Scientist: The target is a fasciclin domain-containing protein from Flavobacteriaceae.

Target sequence: MRKYILTLGLVAAIFIGCEKQDYLIDGGVHDTKVDMTTYEYLQTNAVFDTLLLLIDRAGLKETINGDVTFFPPTDFSIKDYVTKRRGDTIAQNPFTDFTLEDIPVETLRDSLQMYIIPGKVNRDDLTEDQQVHETLLGTQVGVALIPVDDIYSTIVSTWPEYVFFTNIIGAGLDVPGTVPPEEELDIRNVCQTSGIETNTGVIHVLENSHTMFYYVQTHFSEL

Starting minibinder: MGYRKFFNSHYGAARKKGASPEVLEELRRLGDEYLETGDEKVLLEFMKAYREFMAEVRARRAAQ

Here is the predicted structure of the unmutated complex.
């Protein structure tokens, strides 16, 4: 199962808008309520199996089941991180390796909180203007709901609206018309599935091409 | 090398929260050392230093 999923993901990355074809979506599941906790919702899809192991090890189960909005990376995002991290580790010393178990629990717990903001921020709360929110780690993200002219807009005659999650790097949101240093460019990712209201929180699932912890992140969603 | 954006998010957040030049210099020193060495203990020190600063910020906010 995992081997075939990873192979399909690699093939899909070749096409224009590869992230959208690797997704759980054709416009995704949006604006739904589920009678389960956030943790239970993630258990319903195998694409989160590795993420849930990390959540368990970090002791964050009760945190994500709280009054929060969670932007989970998928197991594709985690695999990309591991692949890149292993490559760098082996390149530095070919007698070493990297696995997720090598991340100290404290580091894992802190880092995963980049994906959690307090309170419910759902699609009805959003506009095309980015709202700045502070993560549980204290870093900042911008969240926006943006209509996108994609292949499905020609089928349904209206532009589908997507939640965008922007990791704010440097002094703040990048200002249109300016060019910050590349190392300070914000990184924006689209949510492939969004607006999932659980018993206590909200889930917006990040695109598969997001690399966990932004490790050598080269992709970001365009406006 | 791959953690550069990760560290820059933390520098930006700390700066916005009013971190002193000394705190920012220490965070940057640890981040640069990790980017150069790949030593996981250095990353742990970075996260501890950042967490300690953020705890101070939260304490100030709670006192207000």
């Amino acid at each position: 199962m995992r081997k075939y999923i990873l192979t399909l993901g690699l093939v899909a990355a070749i096409f224009i808008g590869c992230e959208k074809q690797d997704y759980l979506i054709d416009g995704g599941v949006h604006d739904t309520k589920v009678d389960m906790t956030t943790y239970e919702y993630l258990q319903t899809n195998a694409v989160f199996d590795t993420l849930l192991l990390l959540i368990d090890r970090a002791g964050l189960k009760e945190t994500i089941n709280g009054d929060v909005t969670f932007f989970p990376p998928t197991d594709f995002s985690i695999k990309d991180y591991v692949t890149k991290r292993r490559g760098d580790t082996i390149a530095q010393n070919p007698f070493t390796d990297f696995t997720l178990e090598d991340i100290p629990v404290e580091t894992l717990r802190d880092s995963l909180q980049m994906y959690i903001i307090p309170g419910k921020v759902n699609r009805d709360d959003l506009t095309e203007d980015q709202q700045v929110h502070e993560t549980l780690l204290g870093t900042q993200v911008g969240v926006a709901l943006i209509p996108v002219d994609d292949i499905y807009s020609t089928i349904v005659s209206t532009w589908p609206e997507y939640v965008f999650f922007t990791n704010i790097i440097g002094a703040g949101l990048d200002v249109p018309g300016t060019v910050p240093p590349e190392e300070e460019l914000d990184i924006r990712n689209v949510c492939q599935t969004s607006g999932i209201e659980t018993n206590t929180g909200v889930i917006h699932v990040l695109e598969n091409s997001h690399t966990m912890f932004y490790y050598v992140q080269t992709h970001f969603s365009e406006l | 090398m791959g953690y550069r954006k990760f560290f820059n998010s933390h520098y930006g957040a700390a700066r916005k929260k009013g971190a002193s030049p000394e705190v920012l210099e220490e965070l940057r020193r640890l981040g640069d050392e990790y980017l150069e060495t790949g030593d996981e203990k250095v990353l742990l020190e970075f996260m501890k230093a950042y967490r300690e600063f953020m705890a101070e910020v939260r304490a100030r906010r709670a006192a207000q």

Colleague: All structures and binding changes here are computed, and none has been checked by measurement.

Scientist: What happens with lysine in place of Ser9, in the binder's first helix? The serine only grazes the target's Thr139, Asn167, Ile168 and Ile169.

Colleague: That design is expected to be a much weaker binder, so the starting design remains the current lead. No reliable bound arrangement emerges, which leaves the cause uncertain. A long, charged side chain may not fit where serine sits.

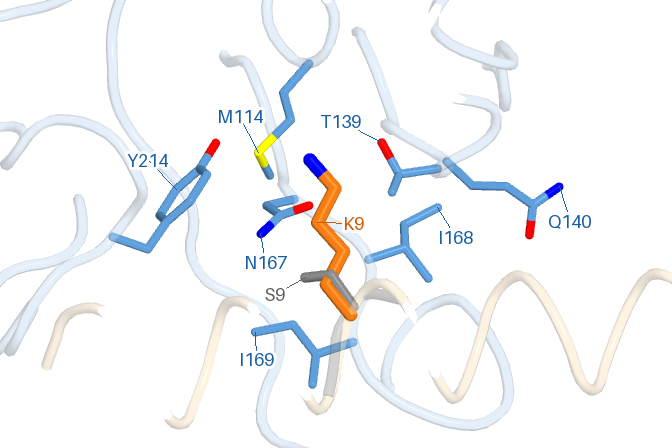
Lysine in place of Ser9, overlaid on the earlier pose near Thr139, Asn167 and Ile169, with the old side chain gray, the new one orange and target residues blue. Only one of the repeated predictions is pictured each time, with dashes for its possible hydrogen bonds; the text goes by what most predictions agree on, which may be fewer bonds.

Scientist: In the third helix, Met47 rests against the target's Leu137. How about phenylalanine there?

Colleague: Computed binding goes down, and methionine stays. The ring meets the target's Thr107 instead of Leu137, and the binder's His10 also loses Leu137, although some packing appears elsewhere. A rigid ring probably cannot follow this surface as a flexible methionine does.

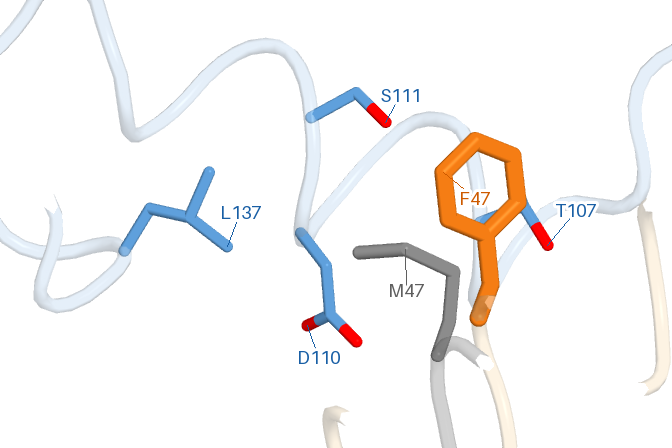
Phenylalanine in place of Met47, with the target's Thr107, Asp110 and Leu137.

Scientist: Gly38, in a binder loop, has no lasting contact with the target. What does leucine in its place do?

Colleague: It is predicted to strengthen binding, and this design becomes the current lead. Leu38 lies against the target's Asp88 and Gln92. Even polar residues have carbon-rich portions, and covering them likely adds packing that glycine cannot supply.

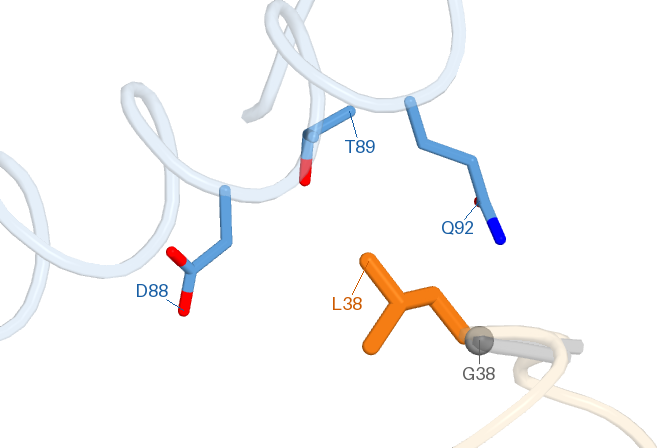
Leucine in place of Gly38, with the target's Asp88, Thr89 and Gln92.

Scientist: The binder's Gly2 makes a backbone-to-backbone hydrogen bond with the target's Val216. And with asparagine in place of Gly2?

Colleague: Predicted affinity falls sharply, so the substitution is dropped. Asparagine touches Val216, but the backbone bond is gone, and the binder's neighboring Tyr3 loses its hold on the target's Tyr81. Glycine may allow a close approach or backbone shape that asparagine disfavors.

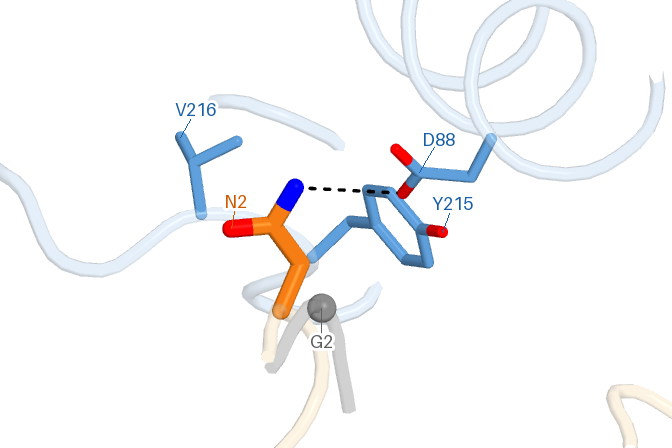
Asparagine in place of Gly2, with the target's Asp88, Tyr215 and Val216.

Scientist: Lys17, in the first helix, forms a salt bridge with the target's Glu134. What if leucine takes its place?

Colleague: The design is expected to be a stronger binder and takes over as the current lead, retaining Leu38. Leu17 itself hardly reaches the target's Glu134 and Gly138. However, the binder's Arg61 now pairs with Glu134, and its Met54 settles against Gly138. The benefit may be indirect, with the third helix taking over this patch.

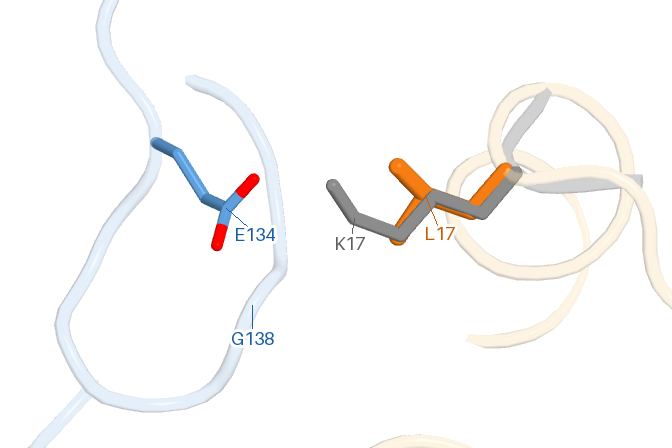
Leucine in place of Lys17, with the target's Glu134 and Gly138.

Scientist: On this new background, how does asparagine fare in place of Gly2, the backbone partner of the target's Val216?

Colleague: Again it is predicted to impair binding severely, and glycine stays. Asn2 hydrogen-bonds to the target's Asp88 and touches Tyr215 and Val216, but the binder's Tyr3 loses its bond to the target's Arg85. Both asparagine designs give up the backbone pairing and disturb Tyr3, which new side-chain contacts apparently cannot offset.

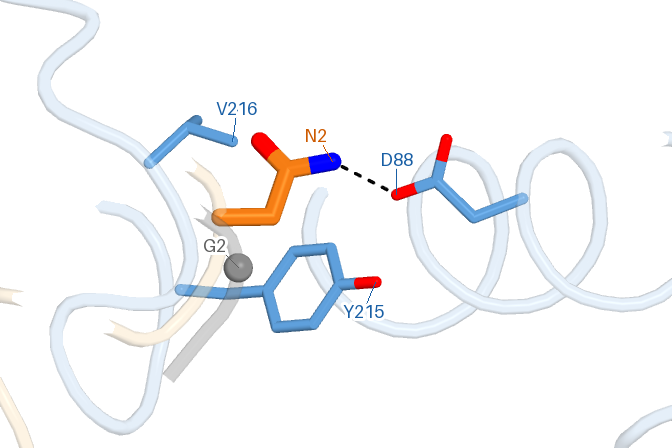
Asparagine in place of Gly2 in the Leu17 design, with the target's Asp88, Tyr215 and Val216.

Scientist: Tyr50, in the third helix, leans on the target's Leu137 and hydrogen-bonds to the backbone of Leu137 and Gly138. What about phenylalanine in its place?

Colleague: Computed binding goes up, so Phe50 joins Leu17 and Leu38 in the current lead. The ring sits against both Leu137 and Gly138, without the hydrogen bonds. A hydroxyl must shed water to bond at an interface, so it may have contributed less than the nonpolar packing does.

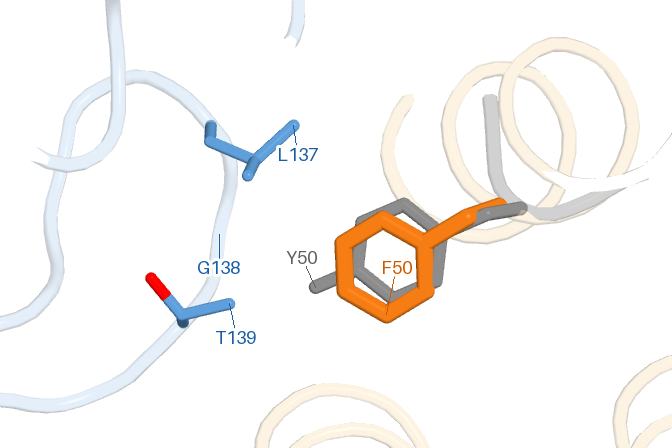
Phenylalanine in place of Tyr50, with the target's Leu137, Gly138 and Thr139.

Scientist: Phe6, in the first helix, contacts the target's Ser111, Met114 and Phe213. Suppose we put valine in place of Phe6?

Colleague: That is predicted to weaken binding, and phenylalanine is kept. Valine still touches the target's Met114 and picks up Tyr214, but loses Ser111 and Phe213. It is probably too small to span this largely hydrophobic patch.

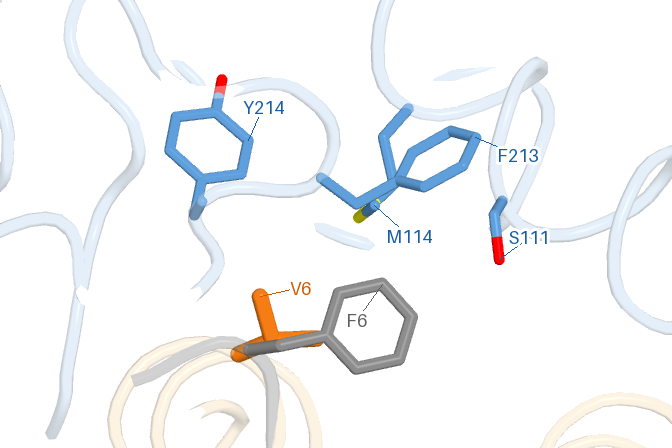
Valine in place of Phe6, with the target's Ser111, Met114, Phe213 and Tyr214.

Scientist: The third helix's Met54 lies against the target's Gly138. How does phenylalanine do in its place?

Colleague: Predicted affinity is about the same, so the current lead stands. The ring reaches the target's Glu134 and Leu137 as well as Gly138. Meanwhile, the binder's Thr37, Leu38 and Arg58 lose contacts with the target's Gln92, Asp88 and Leu136, respectively. The gains and losses may cancel.

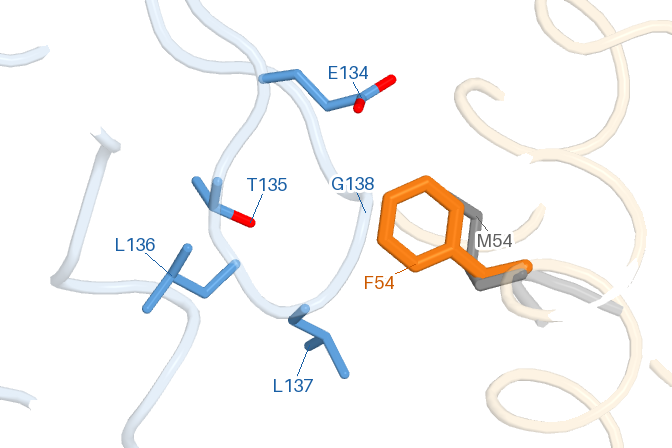
Phenylalanine in place of Met54, with the target's Glu134, Leu137 and Gly138.

Scientist: Tyr3, in the first helix, hydrogen-bonds to the target's Tyr81 and Arg85 and nestles against both, along with Tyr215. What comes of arginine in place of Tyr3?

Colleague: The result is expected to be a weaker binder and is not carried forward. Arginine forms a salt bridge with the target's Asp88 and touches Val216, but the tyrosine's contacts vanish, as does the backbone bond from the binder's Gly2. A charge pair seems a poor exchange for a ring that both packs and hydrogen-bonds.

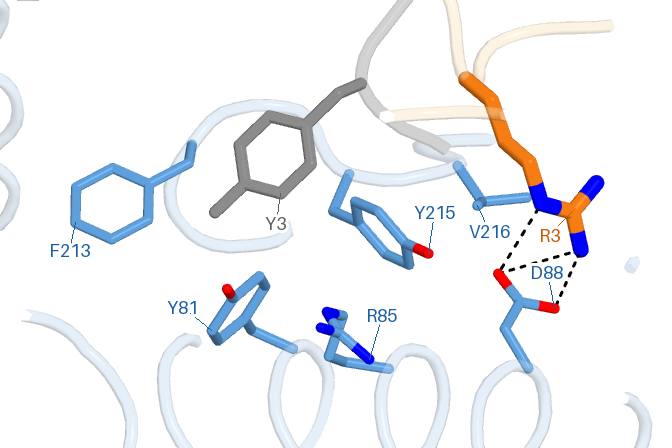
Arginine in place of Tyr3, with the target's Tyr81, Arg85, Asp88 and Val216.

Scientist: Further along that helix, Asn8 touches the target's Ile169 and hydrogen-bonds to the backbone of Glu183. And serine in place of Asn8?

Colleague: Predicted affinity falls, so asparagine stays. Serine makes only glancing contact with either target residue. It is polar too, but likely too short to make the same bond.

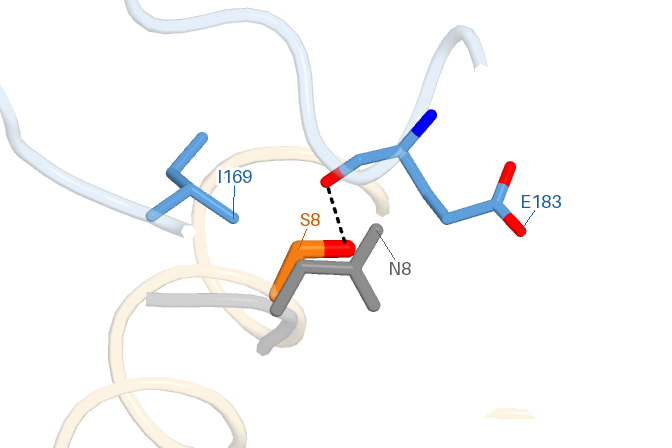
Serine in place of Asn8, with the target's Ile169 and Glu183.

Scientist: Arg58, in the third helix, has a salt bridge to the target's Glu134 and hydrogen bonds to the backbone of Thr135 and Leu136. What does proline in its place give?

Colleague: It is predicted to impair binding, and the current lead keeps arginine. Proline has no persistent contact with the target. Losing the polar network is a plausible cause, though proline also tends to distort helices, and this design cannot separate those effects.

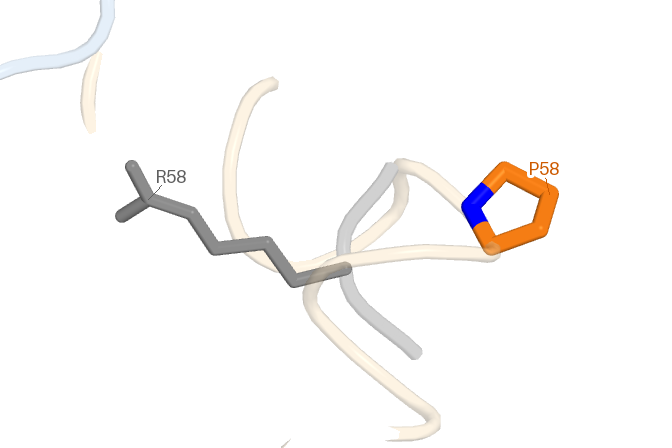
Proline in place of Arg58, with the earlier binder overlaid on the new pose and no target residue near enough to draw.

Scientist: Back at the binder's Tyr3, with its ring against the target's Tyr81, Arg85 and Tyr215, what about aspartate?

Colleague: Computed binding goes down steeply, so tyrosine remains. Aspartate touches Tyr215 and bonds to the backbone of the target's Val216, but engages neither Tyr81 nor Arg85. The binder's Gly2 loses its backbone bond, and its Phe6 loses some packing. Since both charges fare poorly here, the missing aromatic ring is the likely common cause.

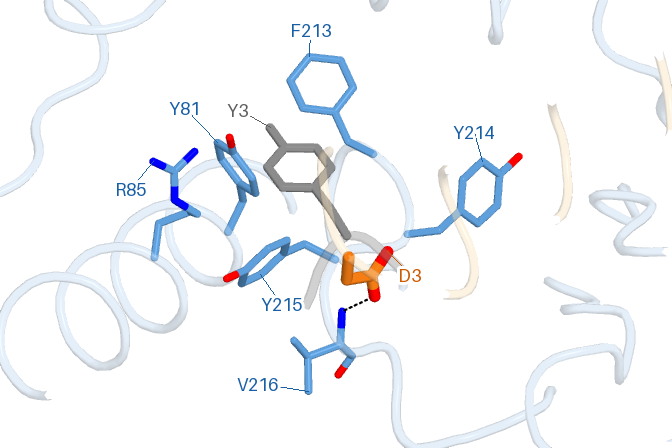
Aspartate in place of Tyr3, with the target's Tyr81, Arg85, Tyr215 and Val216.

Scientist: Glu40, in the third helix, pairs with the target's Arg85 and rests on Pro104. What happens with aspartate in place of Glu40?

Colleague: Computed binding is essentially unchanged, and the substitution is not adopted. Aspartate preserves both the salt bridge and the Pro104 contact, so the shorter reach appears sufficient.

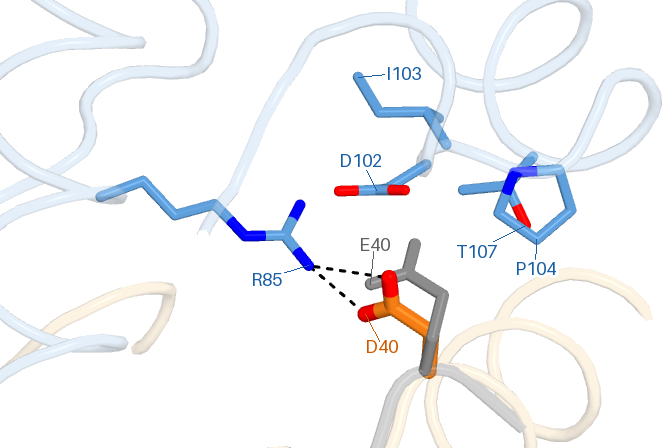
Aspartate in place of Glu40, with the target's Arg85 and Pro104.

Scientist: And arginine in place of that same Glu40, the partner of the target's Arg85?

Colleague: The design is expected to bind about as well as the current lead, which keeps glutamate. Arg40 brings a like charge near Arg85, but forms a salt bridge with the target's Asp102 and a hydrogen bond to the backbone of Asp97. Those may offset the repulsion and some lost packing along the third helix. With partners of both signs nearby, this position seems to tolerate either charge.

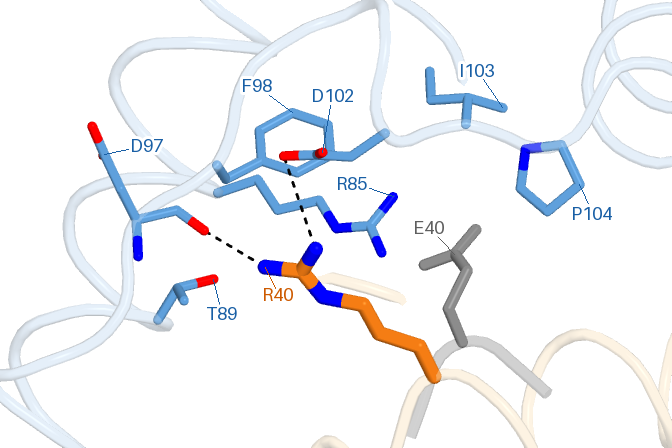
Arginine in place of Glu40, with the target's Arg85, Asp97 and Asp102.

Scientist: In the current lead, Met47 touches the target's Asp110 and Leu137. How does histidine in its place fare?

Colleague: Binding is predicted to weaken, so methionine is retained. Histidine keeps Asp110 and meets the target's Thr107, but loses Leu137. Phenylalanine lost that contact too, which suggests that a flexible, nonpolar chain reaches the leucine better than either ring.

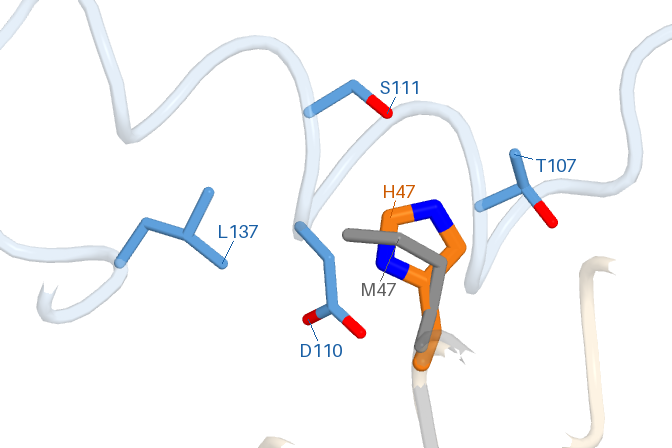
Histidine in place of Met47, with the target's Thr107, Asp110 and Leu137.

Scientist: One helical turn on, Arg51 lies against the target's Asp110 and forms a salt bridge with it. What about histidine in place of Arg51?

Colleague: Predicted affinity falls a long way, and arginine stays. Histidine only brushes Asp110, and the binder's Phe50 loses the target's Gly138. Being shorter and mostly uncharged at neutral pH, histidine probably cannot sustain the ion pair.

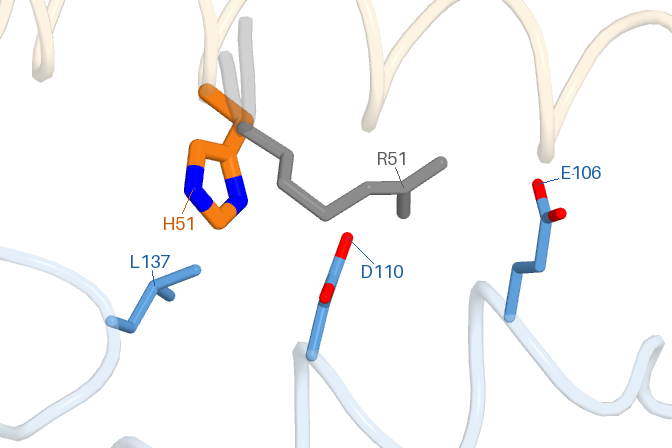
Histidine in place of Arg51, with the target's Glu106, Asp110 and Leu137.

Scientist: Which design comes out best overall?

Colleague: The one with leucine in place of Lys17, leucine in place of Gly38 and phenylalanine in place of Tyr50. It is expected to be a much stronger binder than the starting design, and its interface is modelled with confidence.

Final sequence: MGYRKFFNSHYGAARKLGASPEVLEELRRLGDEYLETLDEKVLLEFMKAFREFMAEVRARRAAQ

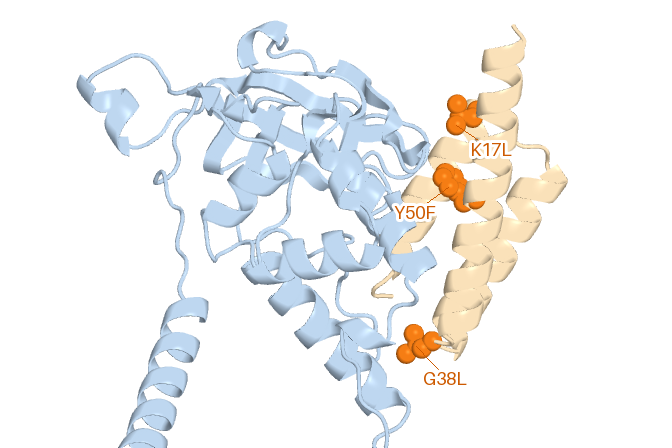
The whole final complex, with the target pale blue, the binder pale orange and the side chains that differ from the start as orange spheres.

Scientist: So what does this target want from a binder?

Colleague: Near the binder's N-terminus, the predictions favor Gly2 for backbone pairing with the target's Val216, Tyr3 against its Tyr81, Arg85 and Tyr215, a large hydrophobic residue like Phe6 over its Met114 and Phe213, and Asn8 reaching its Glu183 backbone.

Around the target's Leu137 and Gly138, they favor nonpolar packing from the binder's flexible Met47 and aromatic Phe50. Long, positive side chains at binder positions 51 and 58 suit the target's Asp110 and Glu134. Leucine is favored at 38, covering the target's Asp88 and Gln92, and at 17, where it may leave Glu134 free for the binder's Arg61. Positions 40 and 54 tolerate the alternatives tried.

The predictions argue against asparagine at binder position 2, charged residues at 3, smaller side chains at 6 and 8, lysine at 9, rings at 47, histidine at 51 and proline at 58.